Scientist: The target is a DUF2442 domain-containing protein from Saprospiraceae, possibly just one domain of it: MELIWLIKVEYVEDYKLKLFFNDNTIGIVDLRASFHGPIFEPLKEIEYFRKFKLNSWTVEWPNGADFSPEFLHSLAVQNKVELVNK

The starting antibody Fv, numbered sequentially along its heavy (H:) and light (L:) chains, is: VH: QVQLVQSGGEVKKPGASVKVSCKASGYTDTKHPTSWVRQAPGQGLEWMGWINPKYGKTKYAQKVQGRVSMTIDTHTSTANMELRSLRSDDTAVYYCAKQRETDTYYPDPGSLDVWGQGTTVTVSS VL: DVVMTQSPLSLPVTLGQPASISCRSSQSLSLFGEFNFLSWFQQRPGQSPRRLIYKASDRSSGVPDRFSGSGSGTDFTLKISRVEAEDVGVYYCMQNLNRSPTFGGGTKVEIK

Predicted structure:
């Protein structure tokens, strides 16, 4: 599969999201350690973090913060819920 | 309501280029891709590519890869498709299409919910 | 590329009677048992395509309930419960599993 993107995102707890990718990967990522730079500072507040939404490519927050699907995928494969089929 | 209005029909010679524009009105949507689909006379629909301006991403159908460029001017909400080195088999109606913004999430970025009226491009010597 | 095969290619129908169009893909269009990346389009003579169905079975806004979609995996069906004169045209299925959408060859519906 040439491109990676998110199909579905579910809130788990704290700063953890369950991510579903177009390549059948499902994984839980903890984003706490990934809030680098000023645009991510609001995400450190849990109520703001929970305002995420899925766009056509990845998860984003109201201030425009997002993560690349490739980065999220790399985190997700470290904590898979099911085996990757590829 | 979103409407997509395309530029007028064109007649071109083989080897020339054509640029078809597609202006979105009703609201400004810079988050969703614009797709281009063509239909040769008496034939079915053929996807040509899409452009997503938010992430600077494009993808082109292999059949037109290297001859096509797609851009979006976010100030005017106008998508443009340029097809170079035209051949007679590029004669077709060219459509732009976009996903309609809804309150329901739909993870298919190539969703073709809203269509332009079509632009006829005729390539003849 | 994912190949989409439609049948029949031509479908003459009597007004008020049902119509059924089949679409088959060369690979599964289902992810997570939840998402079917299959859409149906109607193109009336001289008009732009109009999306009827997305996610295999969800009707687009303004589409009459006489249109229904079903199927999963590789086999999909569009049904018109009672064909009306305005339903004349060509119907296309489309997959978009990998952001390189491909269309079926079309099914021409005519009133006989």
């Amino acid at each position: 599969m040439e491109l990676i993107w998110l199909i579905k995102v579910e809130y788990v707890e704290d700063y953890k999201l369950k991510l579903f990718f177009n390549d059948n990967t499902i994984g839980i990522v903890d984003l706490r350690a990934s809030f680098h730079g000023p645009i991510f500072e609001p995400l450190k507040e849990i109520e703001y973090f929970r305002k995420f939404k899925l766009n056509s490519w990845t998860v984003e927050w109201p201030n425009g913060a997002d993560f690349s699907p490739e980065f999220l995928h790399s985190l997700a494969v470290q904590n898979k819920v099911e085996l990757v089929n590829k | 309501q979103v409407q997509l209005v395309q530029s007028g029909g064109e007649v071109k010679k083989p080897g020339a280029s054509v640029k078809v524009s597609c202006k979105a009105s009703g609201y400004t949507d810079t988050k969703h891709p614009t797709s281009w689909v063509r239909q040769a006379p008496g034939q079915g629909l053929e996807w040509m590519g899409w452009i997503n301006p938010k992430y600077g991403k494009t993808k082109y159908a292999q059949k037109v890869q290297g001859r096509v460029s797609m851009t979006i001017d976010t100030h005017t909400s106008t998508a443009n498709m340029e097809l170079r080195s035209l051949r007679s088999d590029d004669t077709a109606v060219y459509y732009c299409a976009k996903q309609r913004e809804t309150d329901t999430y739909y993870p298919d970025p190539g969703s073709l919910d809203v269509w332009g009226q079509g632009t006829t491009v005729t390539v003849s010597s | 590329d994912v190949v989409m095969t439609q049948s029949p290619l031509s479908l003459p129908v009597t007004l008020g009677q049902p119509a059924s169009i089949s679409c088959r893909s060369s690979q599964s269009l289902s992810l997570f048992g939840e998402f079917n990346f299959l859409s149906w389009f109607q193109q009336r003579p001289g008009q732009s395509p109009r999306r009827l169905i997305y996610k295999a079975s969800d009707r687009s806004s303004g589409v009459p309930d006489r249109f229904s979609g079903s199927g999963s995996g590789t086999d999909f069906t569009l049904k018109i419960s009672r064909v009306e004169a305005e339903d004349v045209g060509v119907y296309y299925c489309m997959q978009n599993l990998n952001r390189s959408p491909t269309f079926g060859g079309g099914t021409k519906v005519e009133i006989k």

All structures and effects on binding here come from computation, not experiment.

The first trial is H:K31→R + H:T58→S. In CDR-H1, H:K31 forms a salt bridge with the target's E60 but lies near its like-charged K53, while H:T58 makes no lasting contact. What happens?

Colleague: Predicted binding is improved, and this becomes the incumbent, the design to beat. Neither new residue holds a steady contact. Relief of repulsion from K53 might help, but the salt bridge goes too, so the reason is unclear.

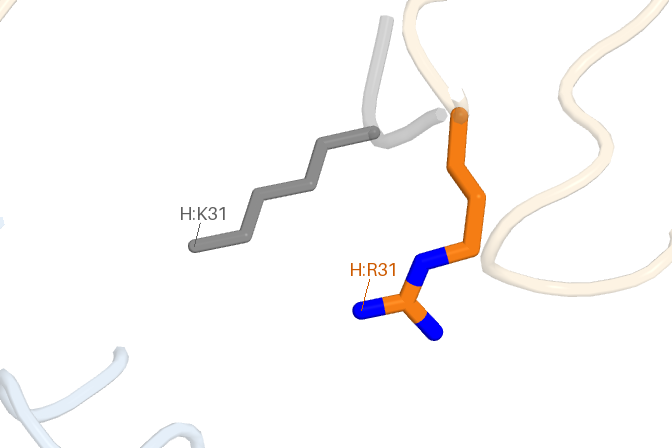
H:K31→R, with the old binder overlaid on the new pose and no target residue near enough to draw; close-ups show old side chains gray, new ones orange and target residues blue. The close-ups each come from a single predicted structure, whose polar contacts are dashed; some don't hold up in repeat predictions, and the text doesn't count them.

Scientist: What about H:Y55→K + L:F32→M + L:F35→M + L:R99→Y? H:Y55 hydrogen-bonds to N55 and D66, the phenylalanines share I7 on a target strand, and L:R99 touches W5 and the S56 backbone.

Colleague: Predicted binding is much weaker, and the variant cannot be placed reliably on the target. Removing three aromatic rings and an arginine probably strips away too many anchors.

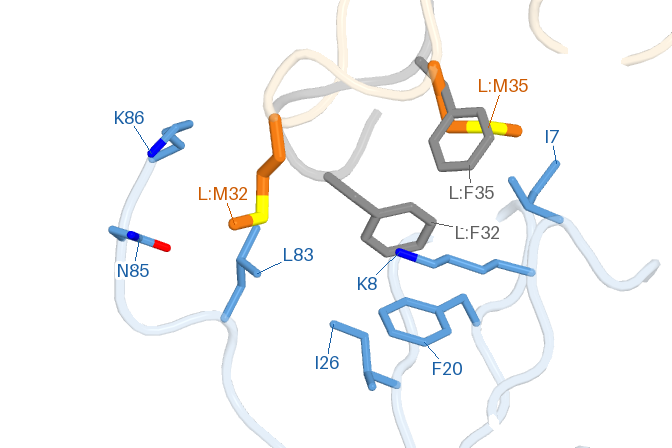
L:F32→M and L:F35→M overlaid on the earlier pose, near I7, K8, F20 and I26.

Scientist: Next is H:N52→L + H:T102→N + H:T104→G + H:Y105→T. In CDR-H2, H:N52 grazes S56 and W57. In CDR-H3, H:T102 has no stable partner, and the other two brush L54.

Colleague: Predicted affinity rises, and all four edits are kept. H:L52 lies against W57, H:G104 makes a backbone-to-backbone hydrogen bond with L54, and H:R31 now pairs with E60. Leucine plausibly suits the greasy indole, and glycine may let the loop approach more closely, but their effects cannot be separated.

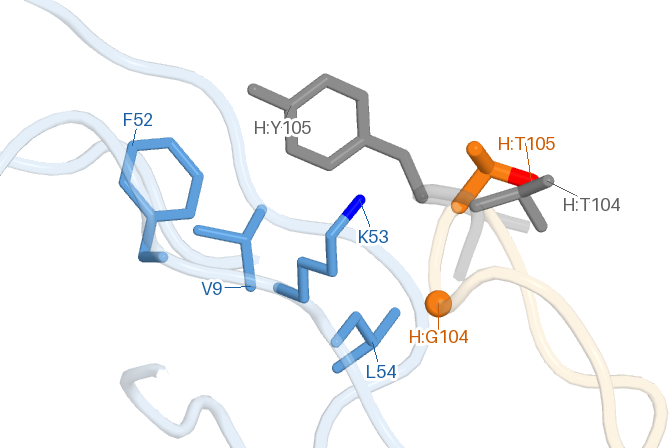
H:Y105→T and H:T104→G beside V9, F52, K53 and L54.

Scientist: And H:R31→H + H:P109→I + L:N98→W + L:R99→W? The heavy-chain arginine bridges to E60, the light-chain one bonds to the S56 backbone, and H:P109 and L:N98 skim W5.

Colleague: Predicted affinity falls sharply. H:I109 and L:W99 both rest on W5, but H:H31 offers E60 only a hydrogen bond, and L:R99's bond to S56 is gone. Added hydrophobic bulk seems a poor trade for those polar interactions.

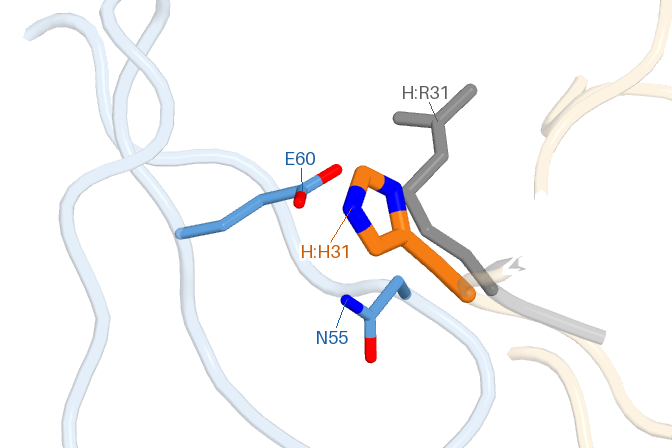
H:R31→H with N55 and E60.

Scientist: How does H:Y106→W + L:G33→S fare? The tyrosine only brushes I7 and L54, and the glycine has no regular partner.

Colleague: Predicted binding is essentially unchanged, so the incumbent stays. H:W106 grazes L54, and L:S33 grazes L83 and N85. Both probably remain too peripheral to matter.

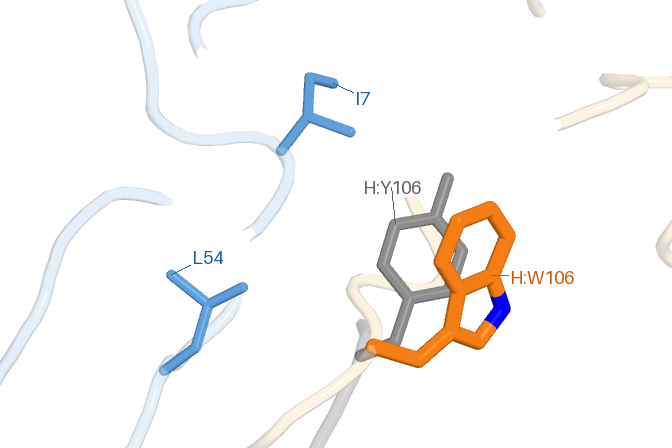
H:Y106→W next to I7 and L54.

Scientist: Consider H:G104→R + H:Y106→K + L:L97→P + L:R99→E. H:G104 has its backbone bond to L54, and L:R99 its bond to S56. H:Y106 and L:L97 make only glancing contacts.

Colleague: The set is computed to be highly unfavorable, with no dependable binding pose. Replacing glycine and inserting proline could distort both CDR3 loops, and glutamate cannot donate hydrogen bonds as arginine does. Any of these might contribute.

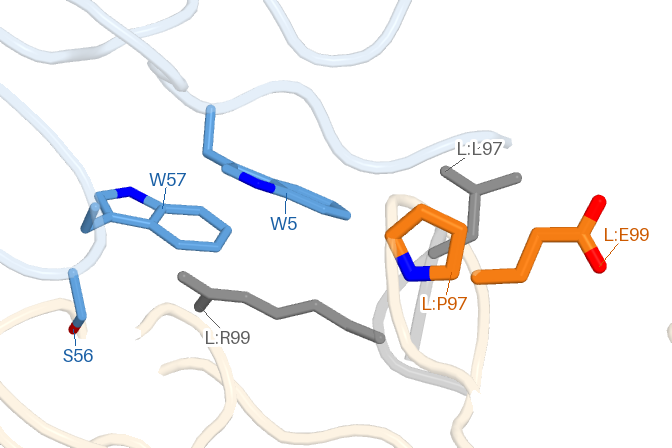
L:R99→E and L:L97→P overlaid on the earlier pose, with W5, S56 and W57.

Scientist: What comes of H:H32→Q + H:K57→N? The histidine bonds to and rests on S56. The lysine lies along W57 and forms a salt bridge with E70, in a target helix.

Colleague: Predicted binding is reduced. H:Q32 and H:N57 hydrogen-bond to S56 and E70 respectively, but their predecessors' packing is lost. Asparagine lacks both the charge and the long hydrocarbon stem of lysine, which may account for part of the drop.

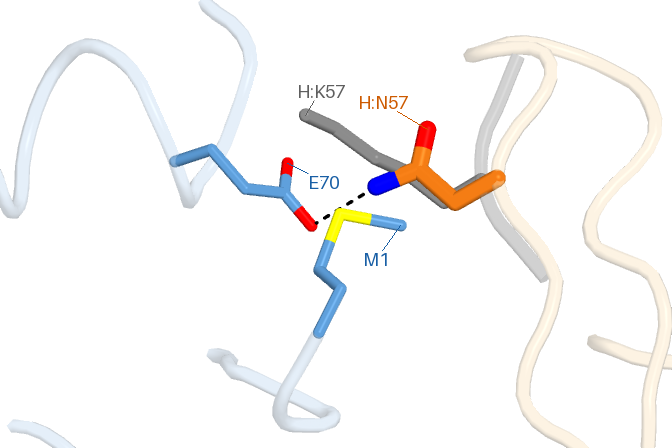
H:K57→N near M1 and E70, with the old binder overlaid on the new pose.

Scientist: Then there is L:L97→Y + L:R99→S, both in CDR-L3. The leucine skims W5, while the arginine packs against W5 and S56 and bonds to the latter's backbone.

Colleague: Predicted binding is weaker. L:Y97 still only skims W5, and L:S99 keeps W5 but loses S56. Serine is probably too short to reach that backbone, though the tyrosine may also carry a cost.

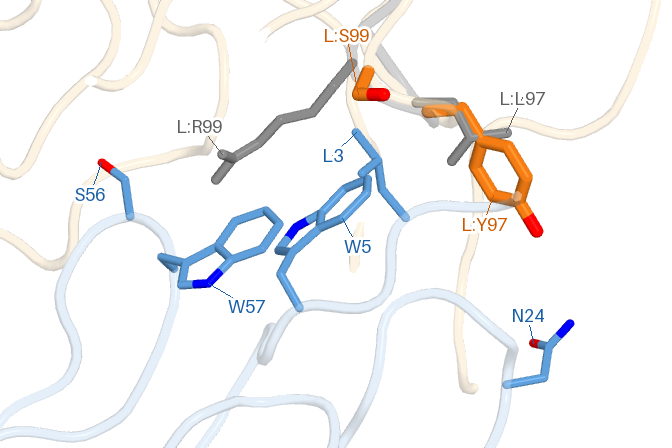
L:R99→S and L:L97→Y, with W5, S56 and W57 among the target residues shown.

Scientist: What about H:D29→I + H:Q99→E + H:Y106→E + H:L112→A? H:Q99 grazes S56, H:Y106 grazes I7 and L54, and the others have no steady contact.

Colleague: Predicted binding is stronger, giving a new incumbent. None of the new residues engages the target consistently. Elsewhere, H:W50 settles on W57 and H:P33 on S56, although H:H32 leaves S56 and H:E101 nears the like-charged E60. The loops may be reseated, but that is only an inference.

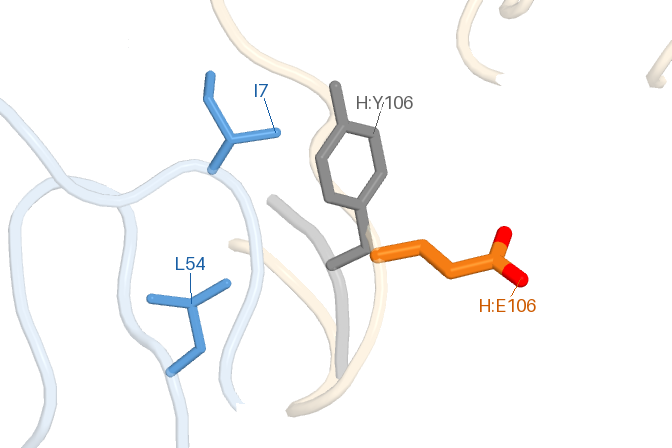
H:Y106→E with I7 and L54.

Scientist: Take H:Y55→E + L:F32→S + L:F35→W. H:Y55 bonds to N55 and D66 and covers W57 and T58. In CDR-L1, L:F32 sits on I7, F20, N24 and I26, and L:F35 on I7 and K8.

Colleague: Predicted binding is greatly reduced. H:E55 loses the hydrogen bonds and puts negative charge beside D66. L:S32 bonds to N24 but abandons the hydrophobic patch. L:W35 adds F20, yet L:E34 loses its salt bridge with K8. Repulsion and lost packing are both likely culprits.

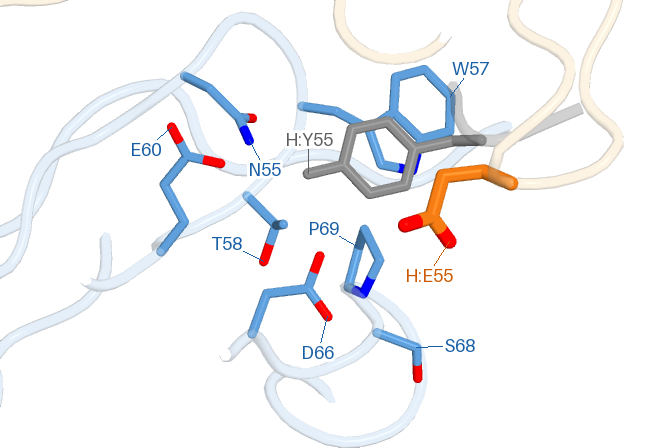
H:Y55→E with N55, W57, T58, D66 and neighboring target residues.

Scientist: And H:H32→T + L:S60→A? Neither old residue has a lasting target contact in the incumbent.

Colleague: The pair is computed to be favorable and is carried forward. H:T32 hydrogen-bonds to S56, while L:A60 stays out of contact. A short hydroxyl side chain may fit this loop serine well, although the edits are not tested apart.

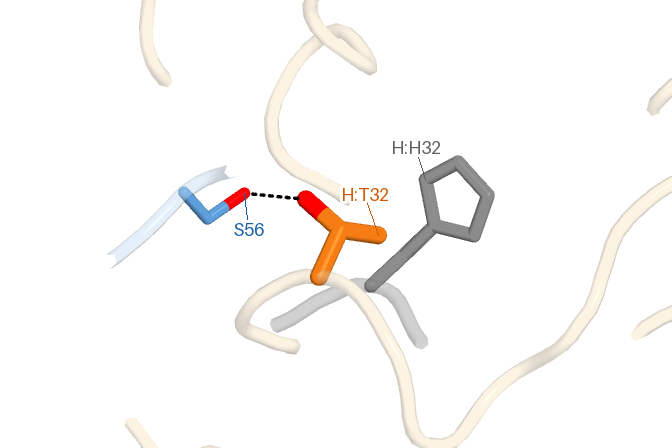
H:H32→T beside S56.

Scientist: How about H:P109→G + L:S100→T, again at positions without a steady partner?

Colleague: Predicted affinity stays about level, and the edits are dropped. Neither new residue engages the target. H:E106 gains contact with K8, to no evident benefit.

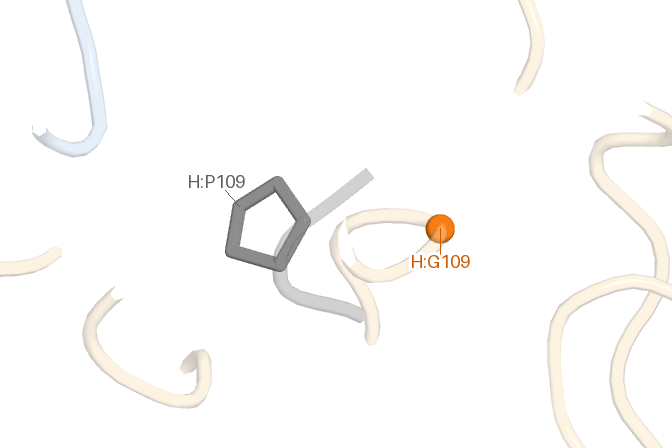
H:P109→G, with the old binder overlaid on the new pose and no target residue close enough to show.

Scientist: Next comes H:P53→L + L:D58→N + L:N96→S. None of these residues holds on to the target. What is the result?

Colleague: Predicted affinity rises, so this takes over as incumbent. The new residues make no steady contact either. H:K59 now reaches the target's L3, H:P107 shifts from I7 to L54, and H:N102 bonds to the L54 backbone in place of H:G104. The benefit is presumably indirect, perhaps through loop shape.

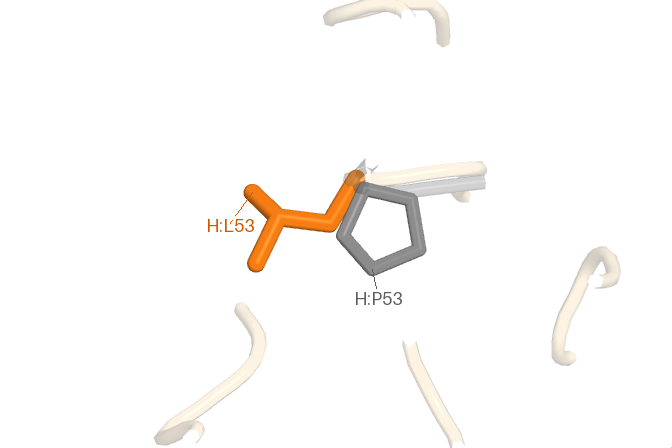
H:P53→L, with no target residue within drawing range.

Scientist: What of H:L52→N + H:E99→T? The leucine rests on W57, and the glutamate just brushes S56.

Colleague: Predicted binding is far weaker. H:N52 bonds to S56 but no longer covers W57, H:T99 has no stable contact, and H:N102 loses its bond to L54. Asparagine is the starting residue at H:52, so this fits the idea that leucine's packing helps, without isolating it.

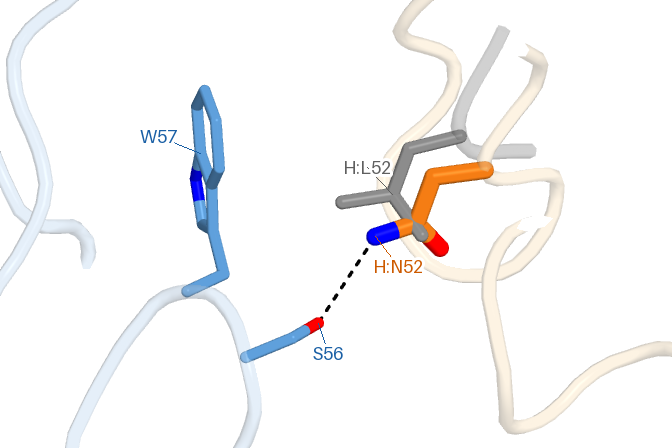
H:L52→N with S56 and W57.

Scientist: And H:T32→Q + H:L52→A + H:N102→H? These residues respectively bond to S56, pack against W57 and bond to the L54 backbone.

Colleague: Predicted affinity falls steeply. H:Q32 merely grazes S56, H:A52 meets W57 with only a methyl group, and H:H102 lies on L54 and N55 without the hydrogen bond. Several losses may add up around this one target loop.

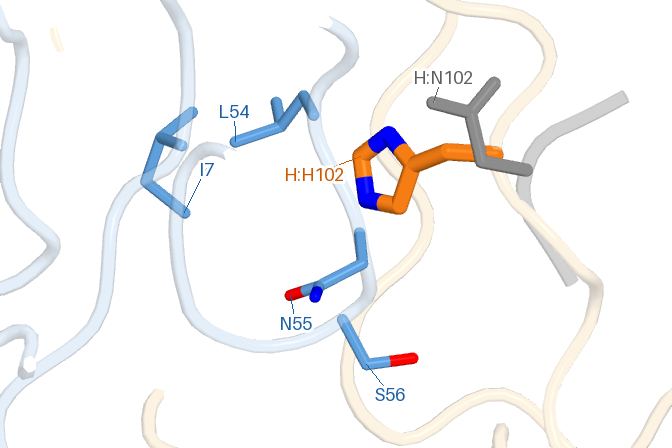
H:N102→H near I7, L54, N55 and S56.

Scientist: What happens with H:R31→K + H:N102→I? The arginine pairs with E60, and the asparagine has that same backbone bond.

Colleague: Predicted binding is about the same, and the incumbent stands. H:K31 only brushes S56, but H:K54 takes over the E60 salt bridge, and H:I102 packs against L54 and N55. Those replacements may compensate, suggesting that neither old interaction is indispensable.

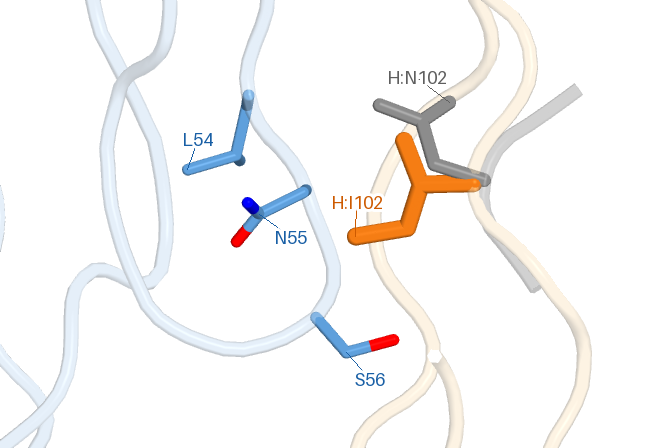
H:N102→I with L54, N55 and S56.

Scientist: Consider H:L52→M + H:N102→Q + L:F37→I. H:L52 covers W57, H:N102 bonds to L54, and L:F37 lightly touches I7.

Colleague: This is computed to be unfavorable. H:M52 keeps W57 and H:Q102 moves to S56, while L:I37 has no steady contact. H:P107 trades L54 for I7, and L:F35 leaves I7. L:F37 may support its neighbor's packing, and flexible methionine may fit less snugly than leucine.

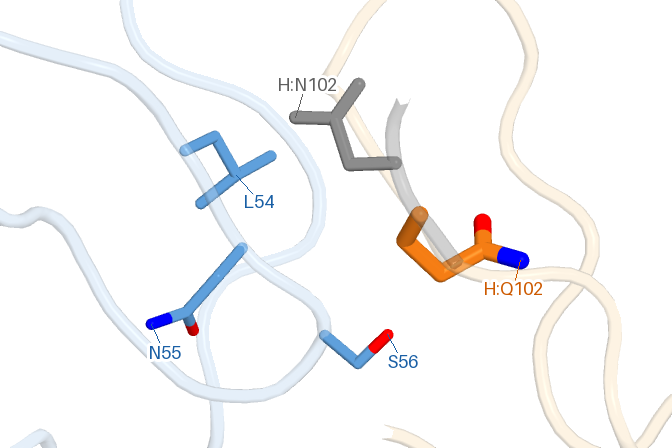
H:N102→Q alongside L54, N55 and S56.

Scientist: What about H:W50→D + H:P107→V + L:F32→L? The tryptophan packs against the target's L3 and W57, the proline against L54, and the phenylalanine against I7, F20, N24 and I26.

Colleague: Predicted binding is reduced by a wide margin. L:L32 keeps those partners, and H:V107 adds a backbone bond with I7. However, H:D50 loses both contacts, H:L52 leaves W57 and H:K57 loses its E70 salt bridge. Swapping a large aromatic for a small acid probably unsettles the packing around W57, though the other edits may contribute.

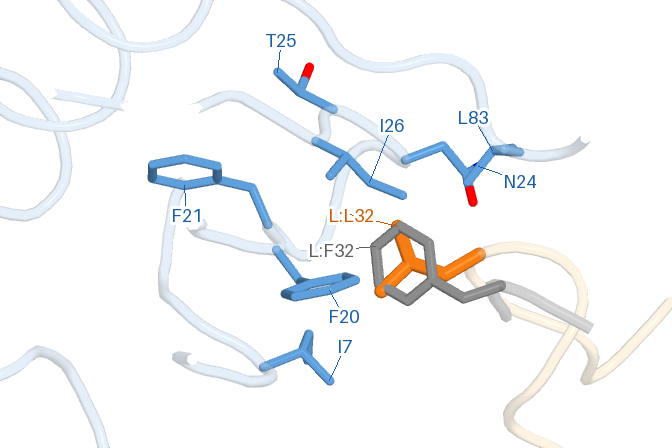
L:F32→L with I7, F20, N24, I26 and nearby target residues.

Scientist: Which design comes out best overall?

Colleague: The one from the trial of H:P53→L + L:D58→N + L:N96→S, with all earlier accepted edits. Its predicted binding is far stronger than the starting design's, and its interface is modelled with confidence. Its sequence is: VH: QVQLVQSGGEVKKPGASVKVSCKASGYTITRTPTSWVRQAPGQGLEWMGWILLKYGKSKYAQKVQGRVSMTIDTHTSTANMELRSLRSDDTAVYYCAKERENDGTEPDPGSADVWGQGTTVTVSS VL: DVVMTQSPLSLPVTLGQPASISCRSSQSLSLFGEFNFLSWFQQRPGQSPRRLIYKASNRASGVPDRFSGSGSGTDFTLKISRVEAEDVGVYYCMQSLNRSPTFGGGTKVEIK

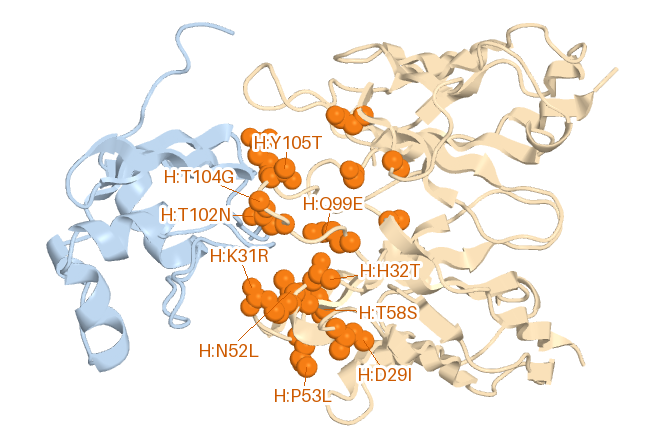
The whole final complex, with the target pale blue, the binder pale orange and side chains that differ from the start as orange spheres.

Scientist: So what does this target want from a binder?

Colleague: The predictions favor enclosing its loop residue W57 with an aromatic at H:50, leucine at H:52, tyrosine at H:55 and lysine at H:57. The tyrosine also hydrogen-bonds to N55 and D66, and the lysine pairs with E70. S56 suits a short hydroxyl at H:32 and an arginine at L:99, which bonds to its backbone and packs against W5 and W57.

On the strands, they favor phenylalanines at L:32 and L:35 over the patch around I7, with an acidic L:34 facing K8. E60 can take its positive partner from H:31 or H:54, and H:102 appears to accept asparagine or isoleucine beside L54.

They disfavor sets of edits that put an acid beside D66, shrink the side chains around W57, or replace L:F32 or L:R99. Every trial combines edits, so these preferences remain inferences, and several predicted gains involve residues with no steady target contact.